# Redesigning a nanobody against YgiN

The target is the quinol monooxygenase YgiN from Eubacteriales: MFIVLVRYKCKQGLRENYLKAIKDNKIDEMSRSEEGCIRYEYSFGMEEDELILTEIWRDGEAIDYHKNSEHFARLGELKLQYVESTEFEKYSAEQI

The starting binder is a 118-residue nanobody: QVQLVESGGGLVQAGGSLRLSCAASGSISELQAFGWYRQAPGKERELVAAIPSSGATTYYADSVKGRFTISRDNAKNTVYLQMNSLKPEDTAVYYCAALEDDESFRYWGQGTQVTVSS

Folding the sequences together gives this model.
Amino acid sequence: MFIVLVRYKCKQGLRENYLKAIKDNKIDEMSRSEEGCIRYEYSFGMEEDELILTEIWRDGEAIDYHKNSEHFARLGELKLQYVESTEFEKYSAEQI
Amino acid sequence: QVQLVESGGGLVQAGGSLRLSCAASGSISELQAFGWYRQAPGKERELVAAIPSSGATTYYADSVKGRFTISRDNAKNTVYLQMNSLKPEDTAVYYCAALEDDESFRYWGQGTQVTVSS
């Protein structure tokens, strides 16, 4: 399985607006409902305007399916509006 | 690697129209979204319009809603900004941007000048 950690630095004061837009567009709901999705979870970071997304995917095919979805493309448009920069980490992992 | 080339800028009278083009080349199949930004002298760069790679949902800044239209031509790998009812306040360098689907990179064009005379 794969673990993906995404750290969004949102534009000043827009972290909650970004999360609201994600939920209003059902991007989190649709991502979480994908068959290959094990986890798709948002949390606030310790730094100001920081939003963290934790993703766990069954395999590379699950990730490819997610990246080809309409809700993934819609998320990209929201990132341009609300996000200043992104840090992205991907790990191959085994559940114990 | 993605290259973005803007064209279509110029001088126009207030109330006039311009169409900006952004031709994308390189590894464009992994792009998630496109945007048009502008930067007026002494101002911060601002997003004016955005379109996802799917083309379904679009964003417009409040200052341009109803006047500007973003669109794509997938066959030409080109993103457009149709600018109508131009105002002197729209004077800026306009930049095309593209977001990679892994979110590690945001690509920028060189910019195209738009000048709106009163």
């Amino acid at each position: 399985m794969f673990i993906v950690l995404v750290r969004y630095k949102c534009k000043q004061g827009l972290r909650e607006n970004y999360l609201k837009a994600i939920k209003d567009n059902k991007i989190d709901e649709m991502s979480r409902s994908e068959e290959g999705c094990i986890r798709y979870e948002y949390s606030f970071g310790m730094e100001e305007d920081e939003l963290i997304l934790t993703e766990i995917w069954r395999d590379g095919e699950a990730i490819d399916y997610h990246k080809n979805s309409e809700h993934f493309a819609r998320l990209g448009e929201l990132k341009l509006q609300y996000v200043e920069s992104t840090e992205f980490e991907k790990y191959s992992a085994e559940q114990i | 690697q993605v290259q973005l080339v803007e064209s279509g800028g110029g001088l126009v009278q207030a109330g006039g129209s311009l169409r900006l083009s952004c031709a994308a080349s390189g590894s464009i199949s992994e792009l998630q979204a496109f945007g048009w930004y502008r930067q007026a002298p002494g101002k911060e760069r601002e997003l004016v319009a955005a379109i996802p790679s799917s083309g379904a949902t679009t964003y417009y800044a409040d200052s341009v809603k109803g006047r500007f239209t973003i669109s794509r031509d997938n066959a030409k790998n080109t993103v457009y900004l149709q600018m109508n009812s131009l105002k002197p306040e729209d004077t800026a360098v306009y930049y095309c941007a593209a977001l990679e689907d892994d979110e590690s990179f945001r690509y920028w064009g060189q910019g195209t000048q738009v000048t709106v005379s009163s």

All structures and binding outcomes here are computed, and none comes from an experiment. Numbering runs sequentially along each chain, without an antibody scheme.

The nanobody lies along a helical stretch of the target. Its Gln32, Ala33, Pro52, Tyr59 and Leu99 cover target residues from Phe72 to Gln81, while its Asp102 and Glu103 form salt bridges with target Lys67 and Lys79. This design is the first lead. Changes are always to the binder.

## Round 1: p.Gln32Arg/p.Asp102Trp

Q: Is p.Gln32Arg/p.Asp102Trp bad news for binding?

A: Yes, predicted binding is far worse, with no reliable pose. In the lead, CDR1's Gln32 hydrogen-bonds to target Lys79 and the Phe72 backbone, and CDR3's Asp102 pairs with Lys67. Arginine might repel Lys79, or tryptophan might not fit.

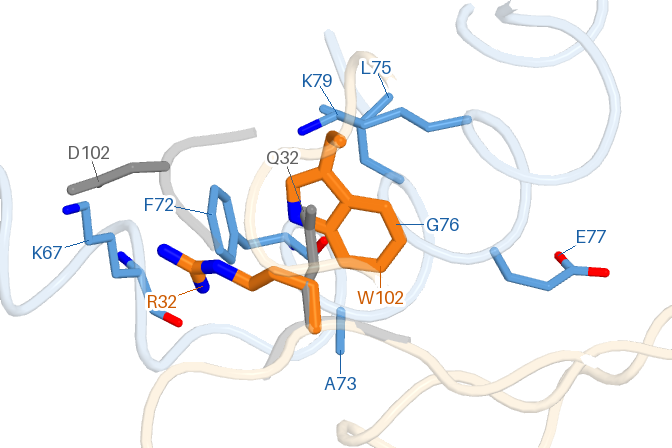
Close-up of p.Gln32Arg/p.Asp102Trp overlaid on the earlier pose, with old side chains gray, new ones orange and target residues, including Lys67, Phe72 and Lys79, blue. These views use one predicted model apiece and draw its polar contacts as dashes; the text goes by what most predictions agree on, which may be fewer bonds.

## Round 2: p.Ser54Ile

Q: Before I order p.Ser54Ile, does it hurt binding?

A: No, it is predicted to help greatly. In CDR2, serine only grazes target Ala73, whereas isoleucine rests against Asn68, Glu70 and Ala73. The added nonpolar surface apparently outweighs a lost hydrogen bond from binder Tyr37 to the target's Leu80 backbone. This becomes the current lead.

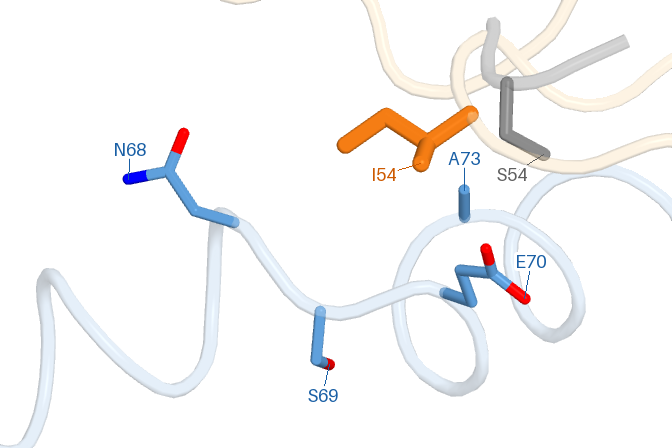
Close-up of p.Ser54Ile with target Asn68, Glu70 and Ala73.

## Round 3: p.Ala33Tyr/p.Asp102Ile

Q: Is binding enhanced by p.Ala33Tyr/p.Asp102Ile?

A: No, it is predicted to fall sharply, and the placement becomes uncertain. CDR1's Ala33 sits against target Gly76 and Glu77, probably leaving no room for a ring. Isoleucine at 102 also cannot pair with Lys67, so either change could be responsible.

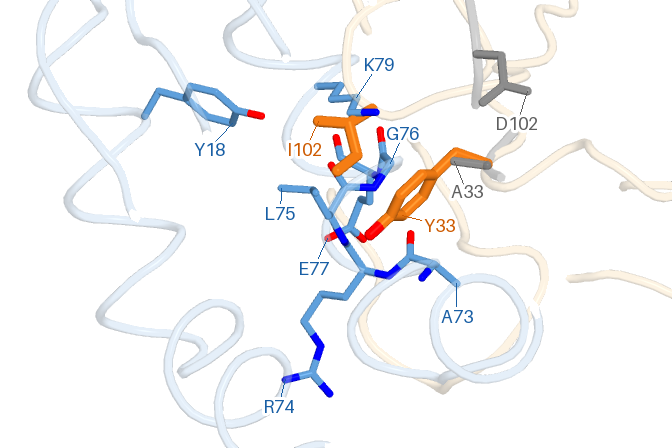
Close-up of p.Ala33Tyr/p.Asp102Ile overlaid on the earlier pose, with target Gly76, Glu77 and Lys79.

## Round 4: p.Thr57Ile/p.Tyr59Arg

Q: Would p.Thr57Ile/p.Tyr59Arg hurt how the nanobody sticks?

A: Yes, it is predicted to hurt badly. In CDR2, residue 57 still touches target Arg74, and Arg59 keeps the Glu77 contact while trading packing against Gln81 for a hydrogen bond. The tyrosine ring may be missed, but these modest shifts hardly explain the drop.

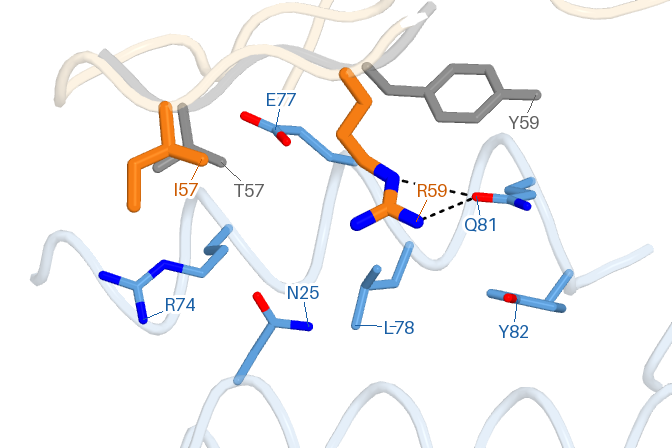
Close-up of p.Thr57Ile/p.Tyr59Arg with target Arg74, Glu77 and Gln81.

## Round 5: p.Ser53Asp

Q: What is the net effect of p.Ser53Asp?

A: A large predicted loss. Either side chain merely brushes target Ala73, but the neighboring Ile54 loses its contact there, and binder Asp101 loses a salt bridge to Lys67. The new charge may unsettle CDR2 on a helix that carries Glu70 and Glu77.

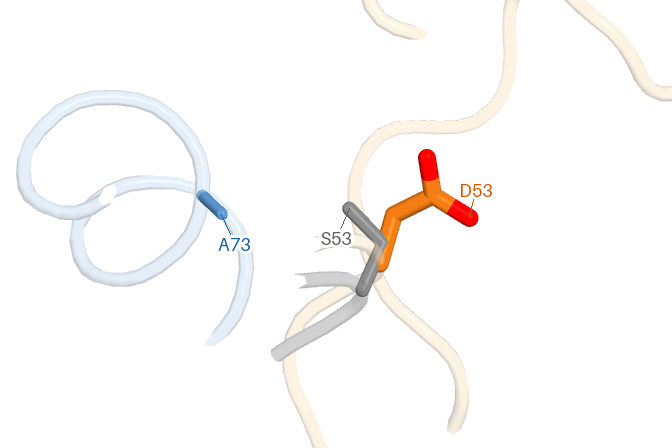
Close-up of p.Ser53Asp with target Ala73.

## Round 6: p.Ile54Ala/p.Leu99Val

Q: Does p.Ile54Ala/p.Leu99Val spell bad news?

A: Yes, modelled binding is much worse. Alanine gives up isoleucine's contacts with target Asn68 and Glu70 and only skims Ala73, plausibly undoing round 2. In CDR3, the shorter Val99 keeps Gly76 but exchanges Lys79 for Leu80, and may share the blame.

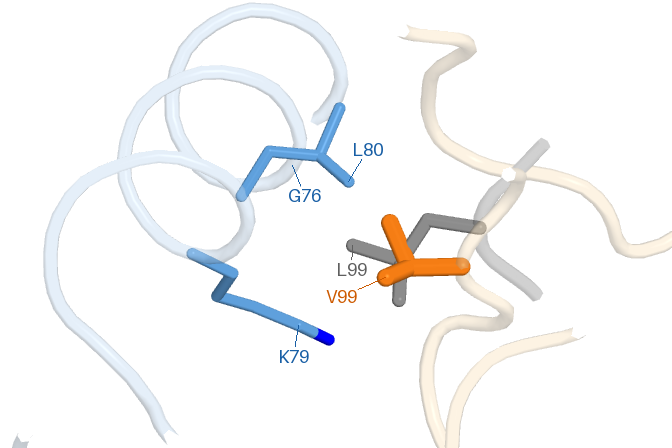
Close-up of p.Leu99Val with target Gly76, Lys79 and Leu80.

## Round 7: p.Glu30Asp/p.Gly35Tyr

Q: Would ordering p.Glu30Asp/p.Gly35Tyr cost me binding?

A: Yes, predicted binding suffers heavily, and no dependable complex emerges. In the lead, these CDR1 positions make only glancing contact, Glu30 with target Lys67 and Gly35 with Leu80. Aspartate shortens the acid's reach, while tyrosine may crowd a spot that held no side chain.

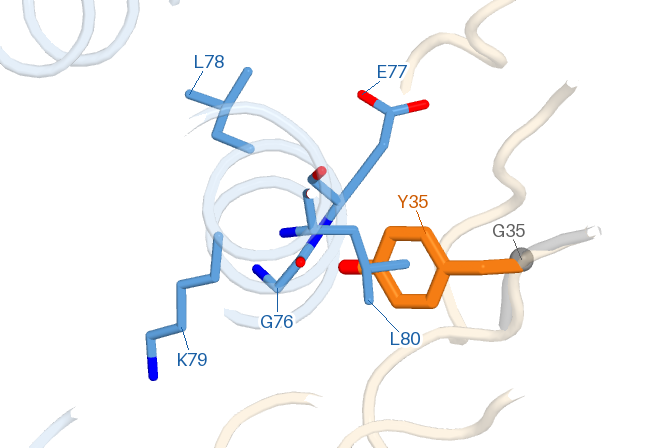
Close-up of p.Gly35Tyr overlaid on the earlier pose, with target Gly76, Lys79 and Leu80.

## Round 8: p.Ser104Val

Q: Does p.Ser104Val enhance binding?

A: No, predicted binding is diminished. Serine lies against Thr86 on a target strand, whereas valine finds no lasting partner and binder Glu103 picks up that contact. A larger, branched side chain may suit this part of CDR3 poorly.

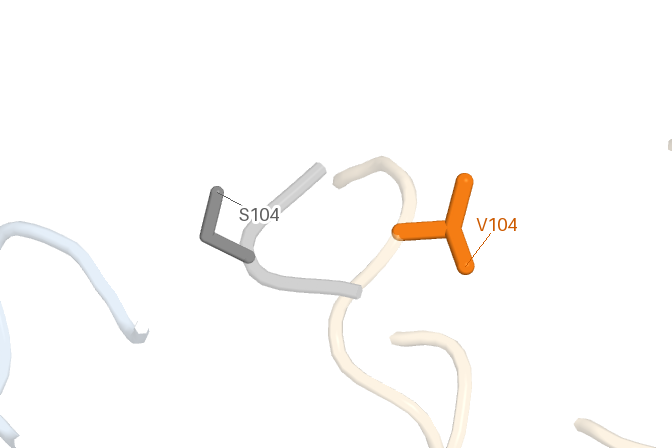
Close-up of p.Ser104Val with the old binder overlaid on the new pose and no target residue near enough to draw.

## Round 9: p.Pro52Gly/p.Leu99Lys

Q: Would p.Pro52Gly/p.Leu99Lys weaken the nanobody's hold?

A: Yes, severely in the prediction, which settles on no clear pose. Glycine removes the rigid ring that meets target Ala73 and Glu77. Lysine puts a positive charge where leucine touches Gly76 and Lys79. Either could plausibly disrupt the fit.

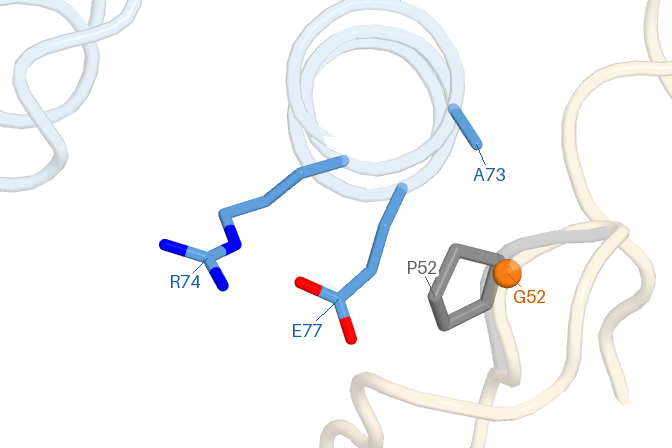
Close-up of p.Pro52Gly overlaid on the earlier pose, with target Ala73, Arg74 and Glu77.

## Round 10: p.Arg106Tyr

Q: What is the net effect of giving the current lead p.Arg106Tyr?

A: Essentially none is predicted, so the lead stays. In CDR3, tyrosine keeps arginine's contact with target Leu80 but loses its hydrogen bonds to the Lys79 and Val83 backbone. A new salt bridge from binder Asp102 to target Lys90 may compensate.

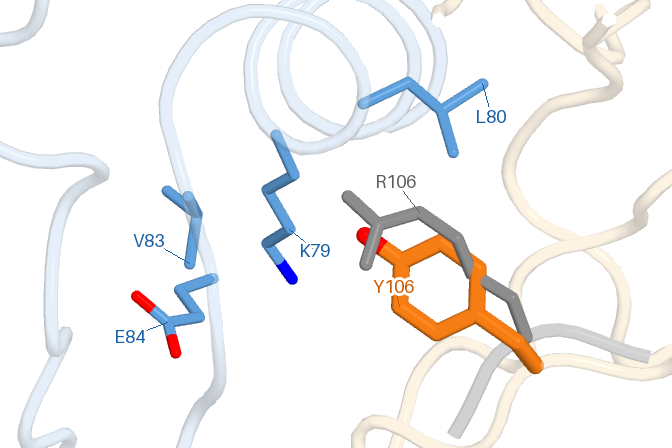
Close-up of p.Arg106Tyr with target Lys79, Leu80 and Val83.

## Round 11: p.Asp101Ser/p.Asp102Ser

Q: May I ask whether p.Asp101Ser/p.Asp102Ser is bad news?

A: No, it is good news for predicted binding. Both salt bridges to target Lys67 go, but Ser101 still meets Phe72 and Ser102 hydrogen-bonds to Lys67. Small neutral groups may be cheaper to strip of water than adjacent acids. The pair joins the current lead.

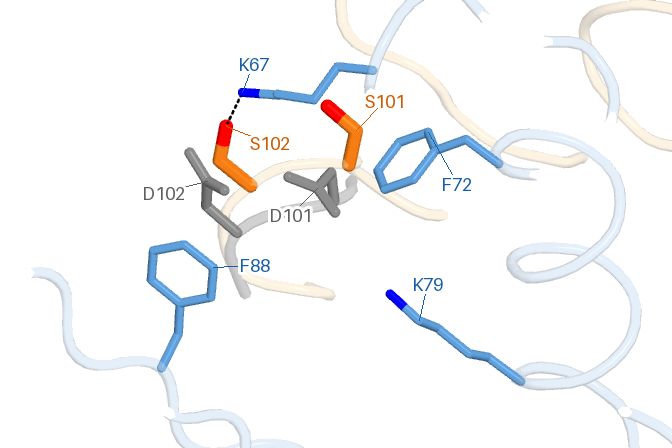
Close-up of p.Asp101Ser/p.Asp102Ser with target Lys67 and Phe72.

## Round 12: p.Ser104Tyr

Q: Before p.Ser104Tyr goes on the order sheet, does it hurt?

A: Yes, computed binding suffers. Serine now hydrogen-bonds to target Lys79 and touches Thr86, while tyrosine holds no stable contact. Binder Tyr59 also leaves target Glu77. As with valine, extra bulk seems unwelcome here.

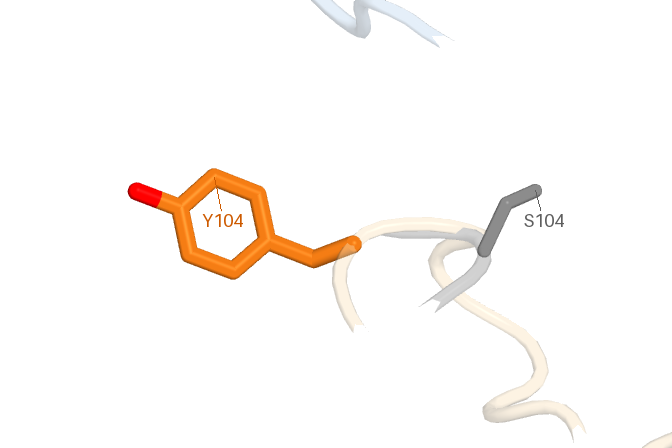
Close-up of p.Ser104Tyr with the old binder overlaid on the new pose and no target residue near enough to draw.

## Round 13: p.Gly55Ser/p.Leu99Asn

Q: Is binding enhanced in the p.Gly55Ser/p.Leu99Asn variant?

A: No, it is expected to weaken. CDR2's residue 55 stays at the fringe of target Glu70. Asn99 hydrogen-bonds to the Gly76 backbone and touches Leu80, but leaves Lys79, and binder Ser102 loses its bond to Lys67. Leucine's shape and nonpolar surface may serve better, though neither change is isolated.

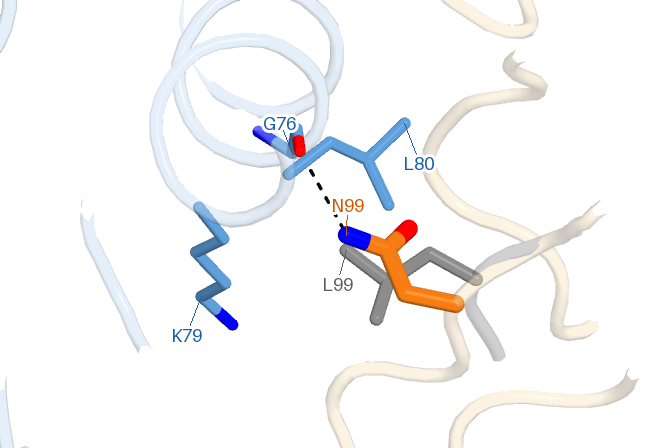
Close-up of p.Leu99Asn with target Gly76, Lys79 and Leu80.

## Round 14: p.Ile28Thr/p.Ser104Gly

Q: Would p.Ile28Thr/p.Ser104Gly hurt how the binder sticks?

A: No, it is predicted to help. CDR1's residue 28 has no consistent target contact either way. Gly104 gives up target Lys79 and Thr86 and just grazes Phe88, while binder Ser102 gains a backbone hydrogen bond to Lys90. Glycine may let CDR3 settle better, although Thr28 could contribute. Both enter the current lead.

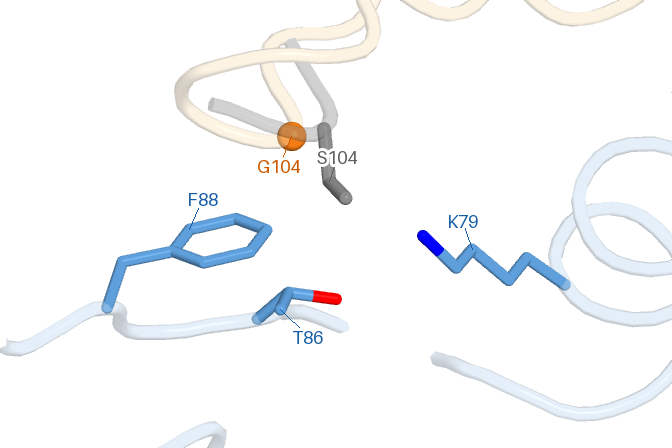
Close-up of p.Ser104Gly with target Lys79, Thr86 and Phe88.

## Round 15: p.Glu30Gln/p.Gln32His

Q: What is the net effect of p.Glu30Gln/p.Gln32His?

A: A steep predicted loss, with no trustworthy pose. Glutamine at 30 cannot keep the salt bridge that glutamate now makes with target Lys67. Histidine's ring may also fail to reproduce Gln32's hydrogen bonds to Lys79 and the Phe72 backbone.

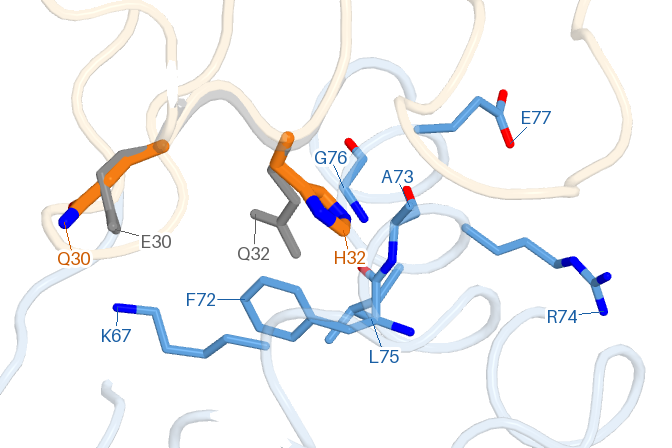
Close-up of p.Glu30Gln/p.Gln32His overlaid on the earlier pose, with target Lys67, Phe72 and Gly76.

## Round 16: p.Pro52Tyr

Q: Is p.Pro52Tyr bad news for the binder?

A: Yes, predicted binding is far worse, and the docking is unresolved. Proline fits against target Ala73 and Glu77. Tyrosine probably overfills that space and removes a constraint on the CDR2 backbone.

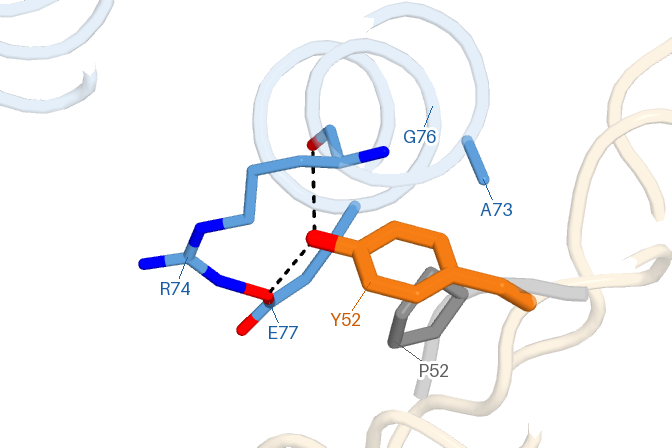
Close-up of p.Pro52Tyr with target Ala73, Gly76 and Glu77.

## What this target wants

The best design carries p.Ile28Thr/p.Ser54Ile/p.Asp101Ser/p.Asp102Ser/p.Ser104Gly. It has a confidently modelled interface and is predicted to bind far better than the start.

Its sequence is: QVQLVESGGGLVQAGGSLRLSCAASGSTSELQAFGWYRQAPGKERELVAAIPSIGATTYYADSVKGRFTISRDNAKNTVYLQMNSLKPEDTAVYYCAALESSEGFRYWGQGTQVTVSS

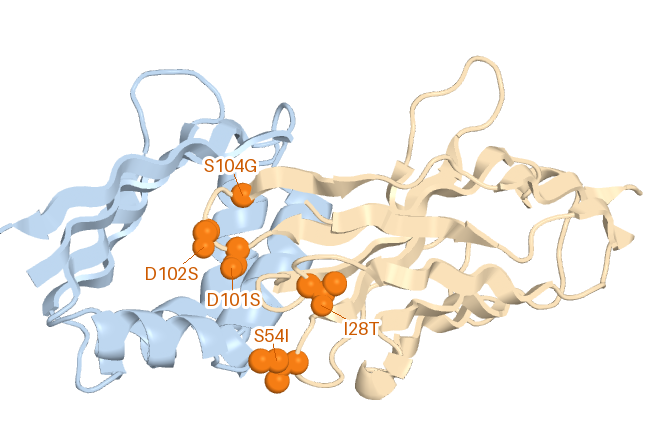
The whole final complex, with the target pale blue, the binder pale orange and side chains that differ from the start as orange spheres.

The predictions favor close packing along the target's helical face. The clearest evidence supports binder Ile54 against target Asn68, Glu70 and Ala73, and compact Pro52 against Ala73 and Glu77. Paired changes also suggest keeping small Ala33 and nonpolar Leu99 over target Gly76, and aromatic Tyr59 across Glu77 and Gln81.

Around the target's lysines, they favor binder Gln32 bonding to Lys79, acidic Glu30 and Glu103 pairing with Lys67 and Lys90, and small neutral serines at 101 and 102. Binder position 106, against target Leu80, accepts arginine or tyrosine.

They disfavor aspartate at binder position 53 and added bulk at 52 or 104, where the best design has proline and glycine respectively. Large side chains at 33, 35 and 102 also look risky, though those appear only alongside other changes.